The starting design is a helical minibinder of 75 residues, set against a phage tail domain-containing protein from Elizabethkingia.

Target sequence: MGKINWTINGKNFDSFGIGVSASRGFGDLLKQKDRPSYNWPGHNGKQYNLDIKPKYEERTIELDCFVIGNDWNMMEDQFRSFSSEFDKKGTQRLIVEIFSYKPRVYDVILSDKIMLNEVKKEGKSAGTFTLKLVEPSPVKRILYTESTTLQLSFNTPSSVIINIDGIAQQAKGDVSINRTLSAGKHYISIAGNIDEITNLNTNAQILWEKL

Starting binder sequence: SSFEDNVFRLVDFFFPPEEAKKVKKEVRKVFKKYVSEDDMEKASHILINFIFKGVKKGDKNLADKLIKLIKSFLQ

Co-folded model of the target and the binder:
Amino acid sequence: MGKINWTINGKNFDSFGIGVSASRGFGDLLKQKDRPSYNWPGHNGKQYNLDIKPKYEERTIELDCFVIGNDWNMMEDQFRSFSSEFDKKGTQRLIVEIFSYKPRVYDVILSDKIMLNEVKKEGKSAGTFTLKLVEPSPVKRILYTESTTLQLSFNTPSSVIINIDGIAQQAKGDVSINRTLSAGKHYISIAGNIDEITNLNTNAQILWEKL
Amino acid sequence: SSFEDNVFRLVDFFFPPEEAKKVKKEVRKVFKKYVSEDDMEKASHILINFIFKGVKKGDKNLADKLIKLIKSFLQ
Repeated sequence: MGKINWTINGKNFDSFGIGVSASRGFGDLLKQKDRPSYNWPGHNGKQYNLDIKPKYEERTIELDCFVIGNDWNMMEDQFRSFSSEFDKKGTQRLIVEIFSYKPRVYDVILSDKIMLNEVKKEGKSAGTFTLKLVEPSPVKRILYTESTTLQLSFNTPSSVIINIDGIAQQAKGDVSINRTLSAGKHYISIAGNIDEITNLNTNAQILWEKL
Repeated sequence: SSFEDNVFRLVDFFFPPEEAKKVKKEVRKVFKKYVSEDDMEKASHILINFIFKGVKKGDKNLADKLIKLIKSFLQ
């Protein structure tokens, strides 16, 4: 039977007593930014600058969630603990793994407050909420490794964000990263104008050329 | 968790064991029918919302109503 695992900052939603009943946006194509155009009075249609590649708006992700706890204190502690992940500096790493297909990796921030709709029955407490998220740097390459070392080098004329296991840094020009990693699974994202990256050399697997 | 497992968690959480057993039997039939993730998600979301709405209203016949809803997916 197929499993869907959601994690925030490496912590499974299930560990907070949280499940996802529906999701929107994580699998959608990105919205293109408006292109400059000219509506010439004497011509059919509009003229666009087709010599440039499209650029994209931030990704919007929404998760309809529930939280359950054996009593009100447990439910509130679980919900607050989950919510506190989004109080941390920077983006928070959201990973979804669907039916053992290759994981999708997103570095997100809250786009709206989390509103808990509480329900009580016979001393038990539960609630529903919608987690509204945005991914500010949505065009990205995802690398994967289980090695205890990361070697990663490339050139980029535009600044990119490199996020290793939820820790982000900016880089531009000739980039060289050599890092010791803990045992286990590691996900690295390189976000920005990734089509400009050249001379990519790494011991990690390219999981997503573009996600 | 699977979409089916999420429904099971809520059924076990809100219903007495005997009612939960009856509801879960019918839930298994629905999720056995579906192949696509999208259909499973839609079914899961509808059932979960129905459970929460019924619990909030204090509906004493919720398990029976839920079984009727689940059976309508099997038609």

None of these binders has been made or assayed, and every structure and effect on binding is a prediction.

The binder lays helices 1 and 3 across a surface made mostly of strands. Its N6, R9, L10, I48 and F52 gather around target F66, while its F13 and F14 reach the target's K121 to A126 stretch. At the binder's N terminus, S1 hydrogen-bonds to target I4, N5 and D14, and nearby R9 forms a salt bridge with D14. On helix 3, E41 and H45 hydrogen-bond to target S23 and S21, respectively. Each design below is built on, and compared with, the best one so far, which serves as the template.

## Design 1: F3Y, D5E, S44G

Binder F3 packs against target I4, D5 has no steady partner, and S44 only grazes target S21. Together, the three mutations are predicted to stabilize the complex, and this design becomes the template.

Y3 keeps I4 and also reaches target F99, E5 forms a salt bridge with target K3, and G44 makes no lasting contact. Elsewhere, binder S1 adds a backbone hydrogen bond to target D14, and H45 packs on target S21. Glutamate's extra methylene plausibly brings its charge within reach of the lysine, but the credit cannot be divided among the three.

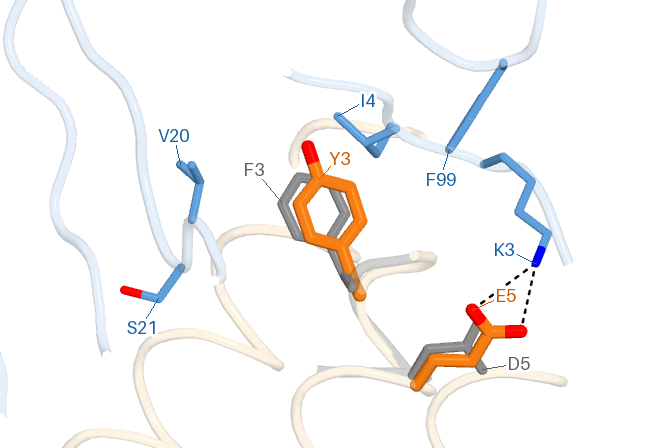
F3Y and D5E near target K3, I4 and F99, with old side chains in gray, new ones in orange and target residues in blue. Dashes in these pictures mark polar contacts in a single prediction; a bond that most other predictions lack is treated as absent in the text.

## Design 2: E37V

In the template, binder E37 lies against target I98 and F99. The calculation finds little to choose between valine and glutamate here, so the template stands.

V37 touches the same two residues, while binder S1 loses its backbone hydrogen bond to target D14. This patch seems to need only some aliphatic surface, which either side chain can supply.

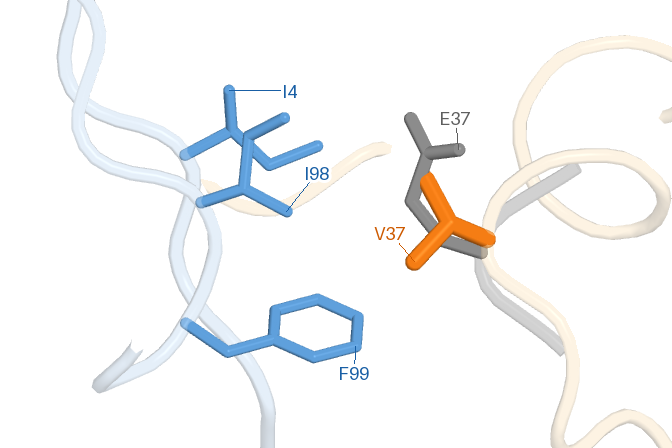
E37V beside target I98 and F99.

## Design 3: E41L

Binder E41 packs on target A22 and hydrogen-bonds to both the backbone and the side chain of target S23. Leucine is predicted to destabilize the complex greatly, and is not kept.

L41 has no steady contact. Binder H45 shifts its hydrogen bond to the backbone of target S21, and binder F13 and F14 lose target G69 and A126, respectively. The likely cause is that S23 offers hydrogen-bond donors, which a carboxylate can satisfy and a hydrocarbon cannot.

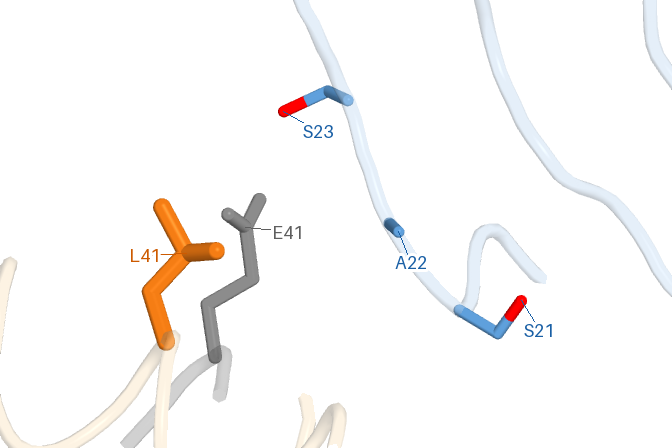
E41L next to target S21, A22 and S23.

## Design 4: S1R, M40F, F52S

Binder S1 hydrogen-bonds to target I4 and D14, M40 brushes target F99, and F52 lies across target F66, V119, A126, G127 and T128. By the model, the triple mutant is far less likely to bind, and it is dropped.

It has no reliable placement on the target, so there are no new contacts to read. Stripping the ring from F52 is a natural suspect, since serine could cover little of that surface, but the other two mutations may contribute.

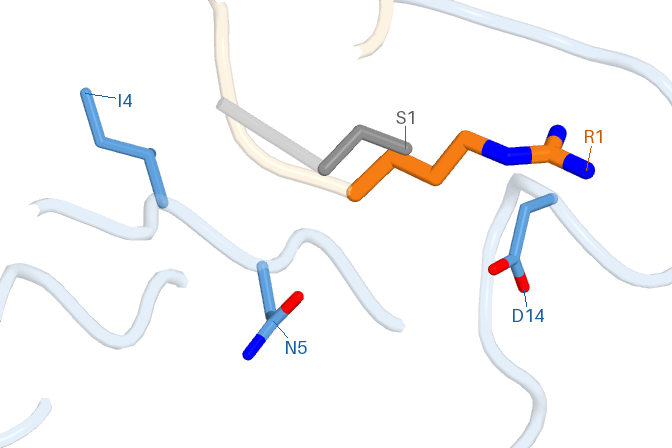
S1R with target I4, N5 and D14.

## Design 5: Y3L, E5M, F13M

Binder Y3 rests on target I4 and F99, and E5 pairs with target K3. Binder F13 packs against target I68, G69, K124 and S125, with a backbone hydrogen bond to K124. The calculation strongly disfavors this combination, and the template is unchanged.

The model cannot settle on how this binder sits. Two rings and a salt-bridging charge leave helix 1 at once, and any of those losses could matter.

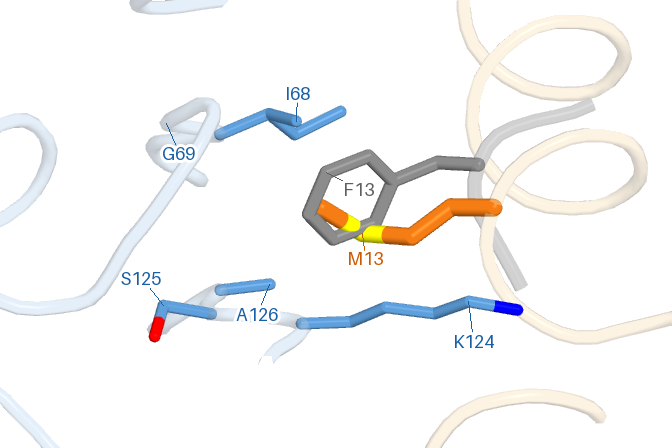
F13M among target I68, G69, K124, S125 and A126.

## Design 6: S1Q, F31V, H45N

Binder S1 is hydrogen-bonded to target I4 and D14, and F31, on helix 2, just reaches target M1. Binder H45 hydrogen-bonds to target S21 and packs on S21, A22 and D64. The predicted result is a much less stable complex, so these mutations are set aside.

Q1 keeps both partners and adds hydrogen bonds to the backbone of target I18 and V20, while V31 remains marginal. N45 retains only A22, binder E41 loses its hydrogen bond to the S23 side chain, and E37 leaves target I98. The weakened polar patch on helix 3 may explain the result, though shrinking F31 could also loosen the binder's own fold.

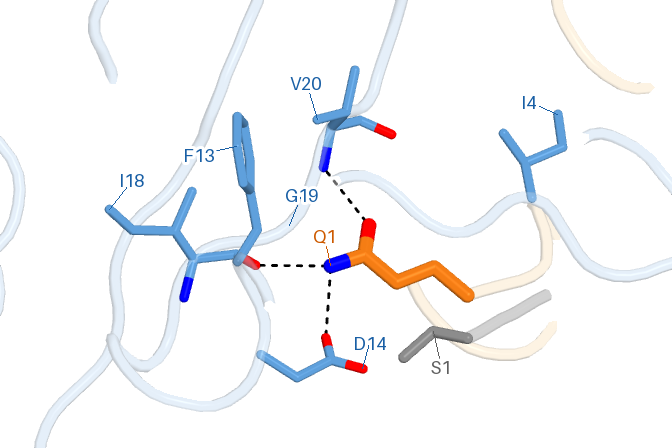
S1Q near target I4, D14, I18, G19 and V20.

## Design 7: L10V

Binder L10 is one of the side chains surrounding target F66. With valine in its place, the design is more likely to bind, by the model, and it takes over as the template, with Y3, E5 and G44 still in place.

V10 still packs on F66. The contacts do not explain the gain, since binder S1 loses its backbone bond to target D14, E37 leaves target I98, and I48 leaves target S21. Perhaps a shorter side chain lets its neighbors settle more comfortably around F66.

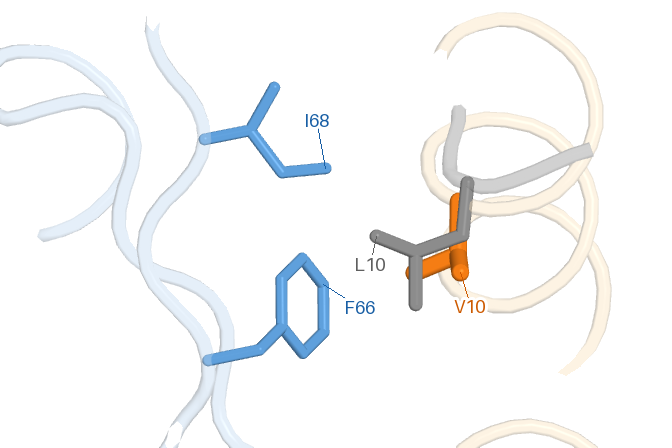
L10V beside target F66 and I68.

## Design 8: F13Y, F14Y, K56F

Binder F13 now touches target I68, G69 and K124 through A126. Binder F14 packs on target V119, K121 and A126, with a backbone hydrogen bond to K121, and K56 lies against V119. These mutations are heavily disfavored by the calculation and go no further.

Y13 stays seated and adds hydrogen bonds to the backbone of target G69 and S125. Y14, however, loses K121 and only skims V119 and A126, while F56 makes glancing contact with target E118 and V119. The trouble probably lies around V119 and K121, where the bulkier side chains may fit poorly.

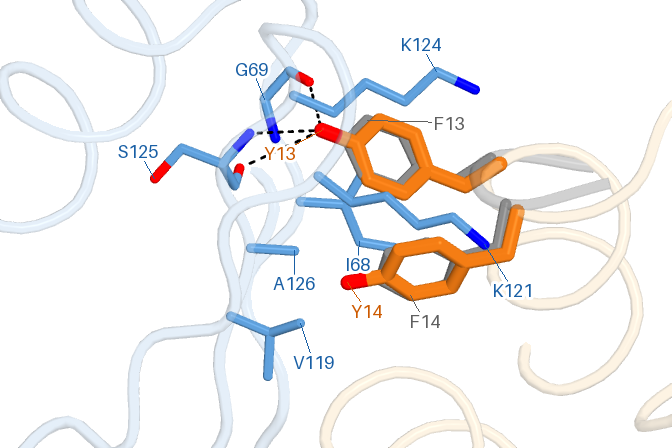
F13Y and F14Y with target I68, G69, V119, K121 and K124 through A126.

## Design 9: K68R

Binder K68, on helix 4, has no steady contact with the target. Arginine leaves the predicted stability of the complex essentially unchanged, and the template keeps its lysine.

R68 finds no partner either, as expected when one positive charge replaces another away from the interface.

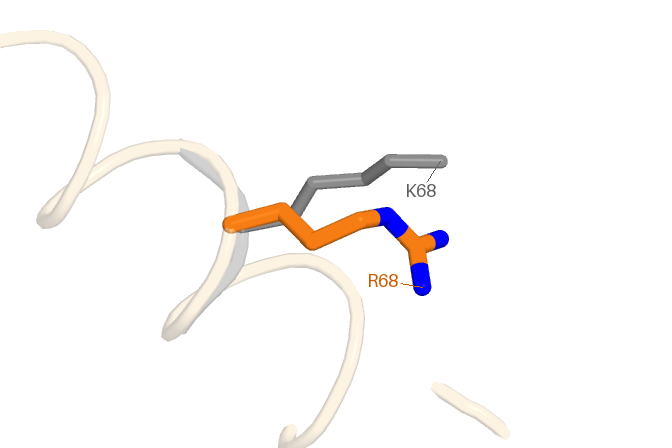
K68R, with no target residue close enough to draw.

## Design 10: F13Y

This time the only mutation is at binder F13, whose ring sits between target I68 and G69 and the K124 to A126 stretch. By the model, the design is about as likely to bind as the template, which stays.

Y13 packs on target I68, K124 and A126, keeps the backbone bond to K124, and hydrogen-bonds to the backbone of S125. That new bond may merely repay the cost of taking a hydroxyl out of water. Since tyrosine is tolerated here, the loss in design 8 probably involves F14Y, K56F or both.

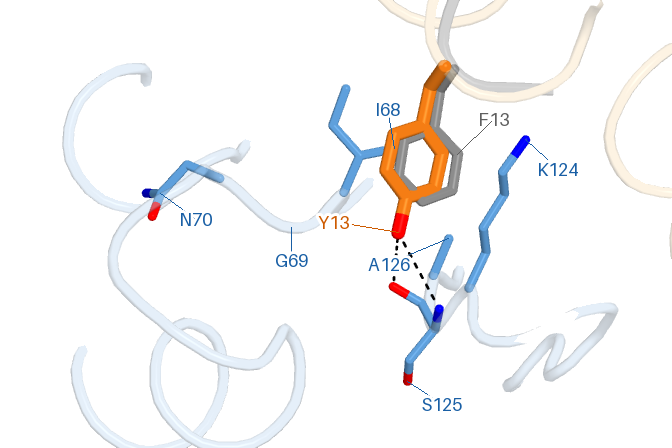
F13Y among target I68, G69, K124, S125 and A126.

## Design 11: Y3F, F52Y, K56A

Binder Y3 packs on target I4, F52 covers target F66, V119 and A126 through T128, and K56 leans on V119. The trio is predicted to destabilize the complex severely and is discarded.

F3 still touches I4, and A56 scarcely reaches V119. Y52 keeps the old packing and adds hydrogen bonds to the backbone of target V67 and G127, so extra bonds do not guarantee a better prediction. Burying that hydroxyl may be costly, or the lysine's packing or the hydroxyl at position 3 may be missed; this design cannot separate them.

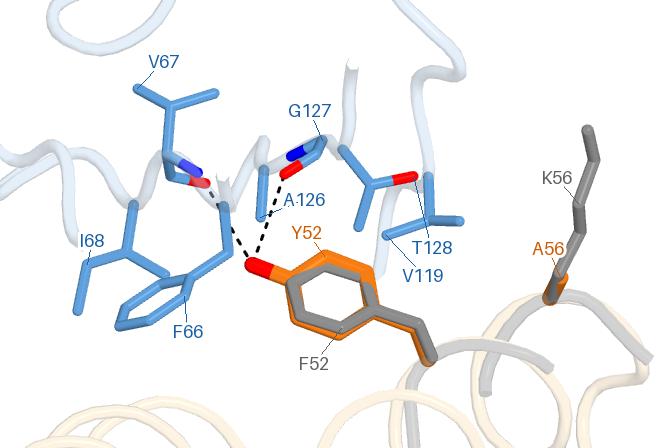
F52Y and K56A with target F66, V67, V119 and A126 through T128.

## Design 12: N6K

Binder N6 hydrogen-bonds to the backbone of target V20 and packs on target F66. The calculation disfavors lysine, so asparagine remains.

K6 packs on target G19 and F66 but loses the V20 bond, and binder S1 loses its bonds to target I4 and D14. New contacts from binder S2 to target I4 and from H45 to target D64 evidently do not compensate. A short, neutral amide seems to suit this exposed backbone, whereas the long lysine may displace the binder's N terminus.

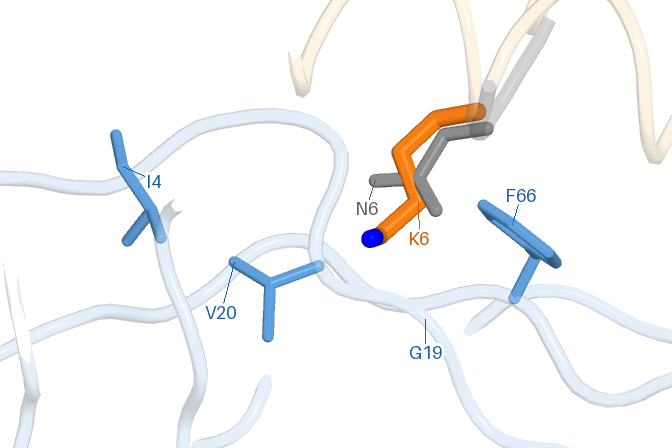
N6K near target I4, G19, V20 and F66.

## Design 13: Y3L

The ring of binder Y3 rests on target I4. With leucine there, the model rates the design less likely to bind, and tyrosine is retained.

L3 also packs on I4, so the contacts alone do not account for the loss. A broad, flat ring may cover the isoleucine better. This mutation may therefore have contributed to the drop in design 5.

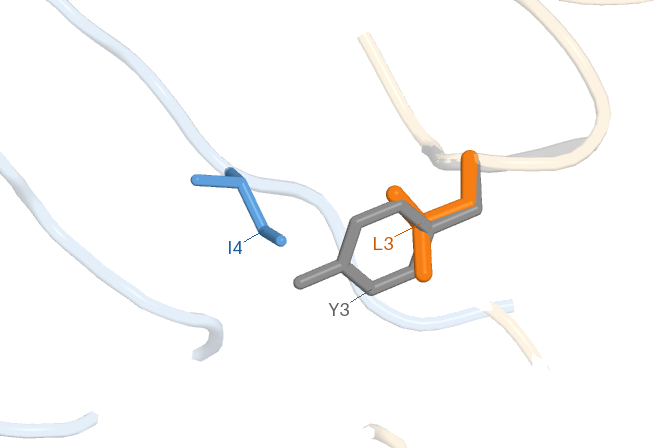
Y3L against target I4.

## Design 14: V35R

Binder V35 sits in a loop, without a steady target partner. Arginine is neither favored nor disfavored by the calculation, and the template carries on.

R35 also stays clear of the target, which presumably explains why so large a change in chemistry matters so little.

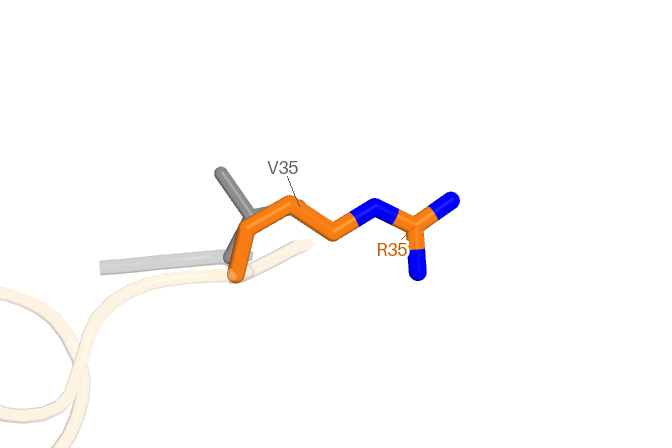
V35R, with no target residue near enough to show.

## Design 15: M40Q

Binder M40, on helix 3, makes no lasting target contact in the present template. Predicted stability hardly moves with glutamine, and the mutation is not adopted.

Q40 brushes target F99, and binder E37 regains target I98. These contacts at the rim appear to be worth little.

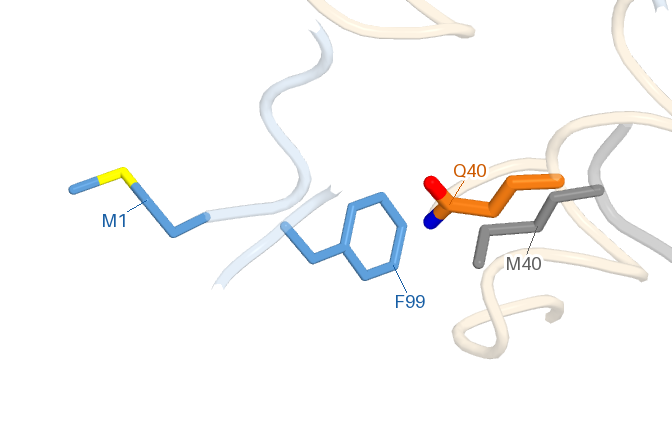
M40Q near target M1 and F99.

## Design 16: N49M

Binder N49 lies next to I48 on helix 3 but has no steady target contact of its own. The model finds methionine about equally likely to bind, leaving the template as it is.

M49 just reaches target T128, probably burying too little surface to help.

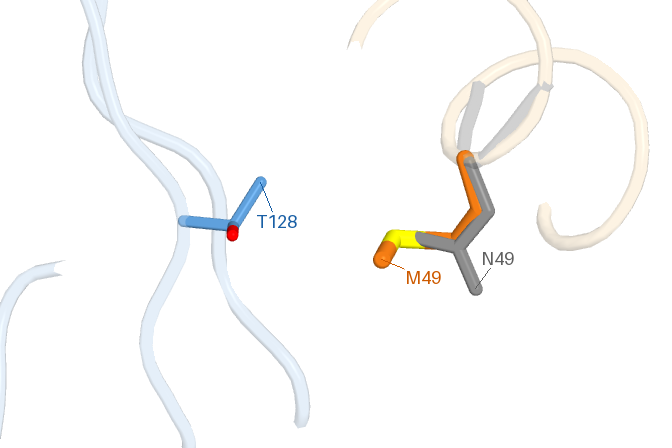
N49M beside target T128.

## Design 17: N6D, F14N, F52L

Binder N6 hydrogen-bonds to target V20 and packs on F66, F14 holds target V119, K121 and A126, and F52 spans target F66, V119 and A126 through T128. The combination is predicted to destabilize the complex sharply and is not carried forward.

None of the three new residues keeps a steady contact, and binder S1 loses its hydrogen bond to target D14. Removing two rings while turning an amide into a charge probably undermines several anchors together, though their shares are unknown.

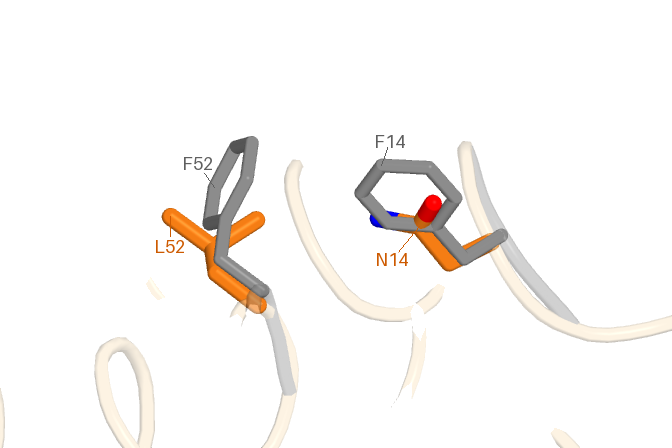
F52L and F14N, with the old binder laid onto the new pose and no target residue close enough to draw.

## What the predictions favor

The best design overall is design 7, which carries F3Y, D5E, L10V and S44G. It is more likely to bind than the starting design, by the model, and its interface is predicted with confidence.

Final binder sequence: SSYEENVFRVVDFFFPPEEAKKVKKEVRKVFKKYVSEDDMEKAGHILINFIFKGVKKGDKNLADKLIKLIKSFLQ

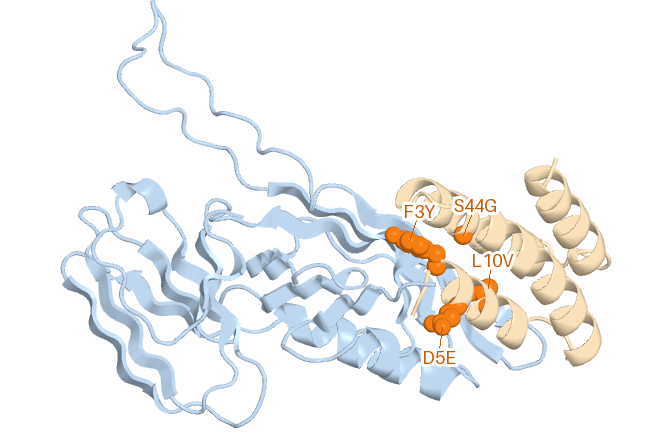
The final complex, with the target in pale blue, the binder in pale orange and the side chains that differ from the start as orange spheres.

The predictions favor a hydrophobic center on target F66 and the neighboring V119 to T128 stretch. Binder position 10 does better with valine than leucine, and position 13 accepts phenylalanine or tyrosine. Binder F14 and F52 are best kept, along with S1, H45 and K56, although all five were changed only in combinations. Binder I48 and V55 complete the packing but were never varied.

Around that center, the calculation favors specific polar partners: binder N6 for the backbone of target V20, and E41 for target S23. Binder H45 at target S21, and S1 and R9 at target D14, round out the modelled network. Position 3 prefers tyrosine to leucine over target I4, and E5, which can pair with target K3, belongs to a favorable set of mutations.

The substitutions tried at binder positions 35, 37, 40, 49 and 68 make little predicted difference. The changes to avoid are a hydrocarbon in place of E41, a long positive side chain in place of N6, and the loss of aromatic rings from the interface.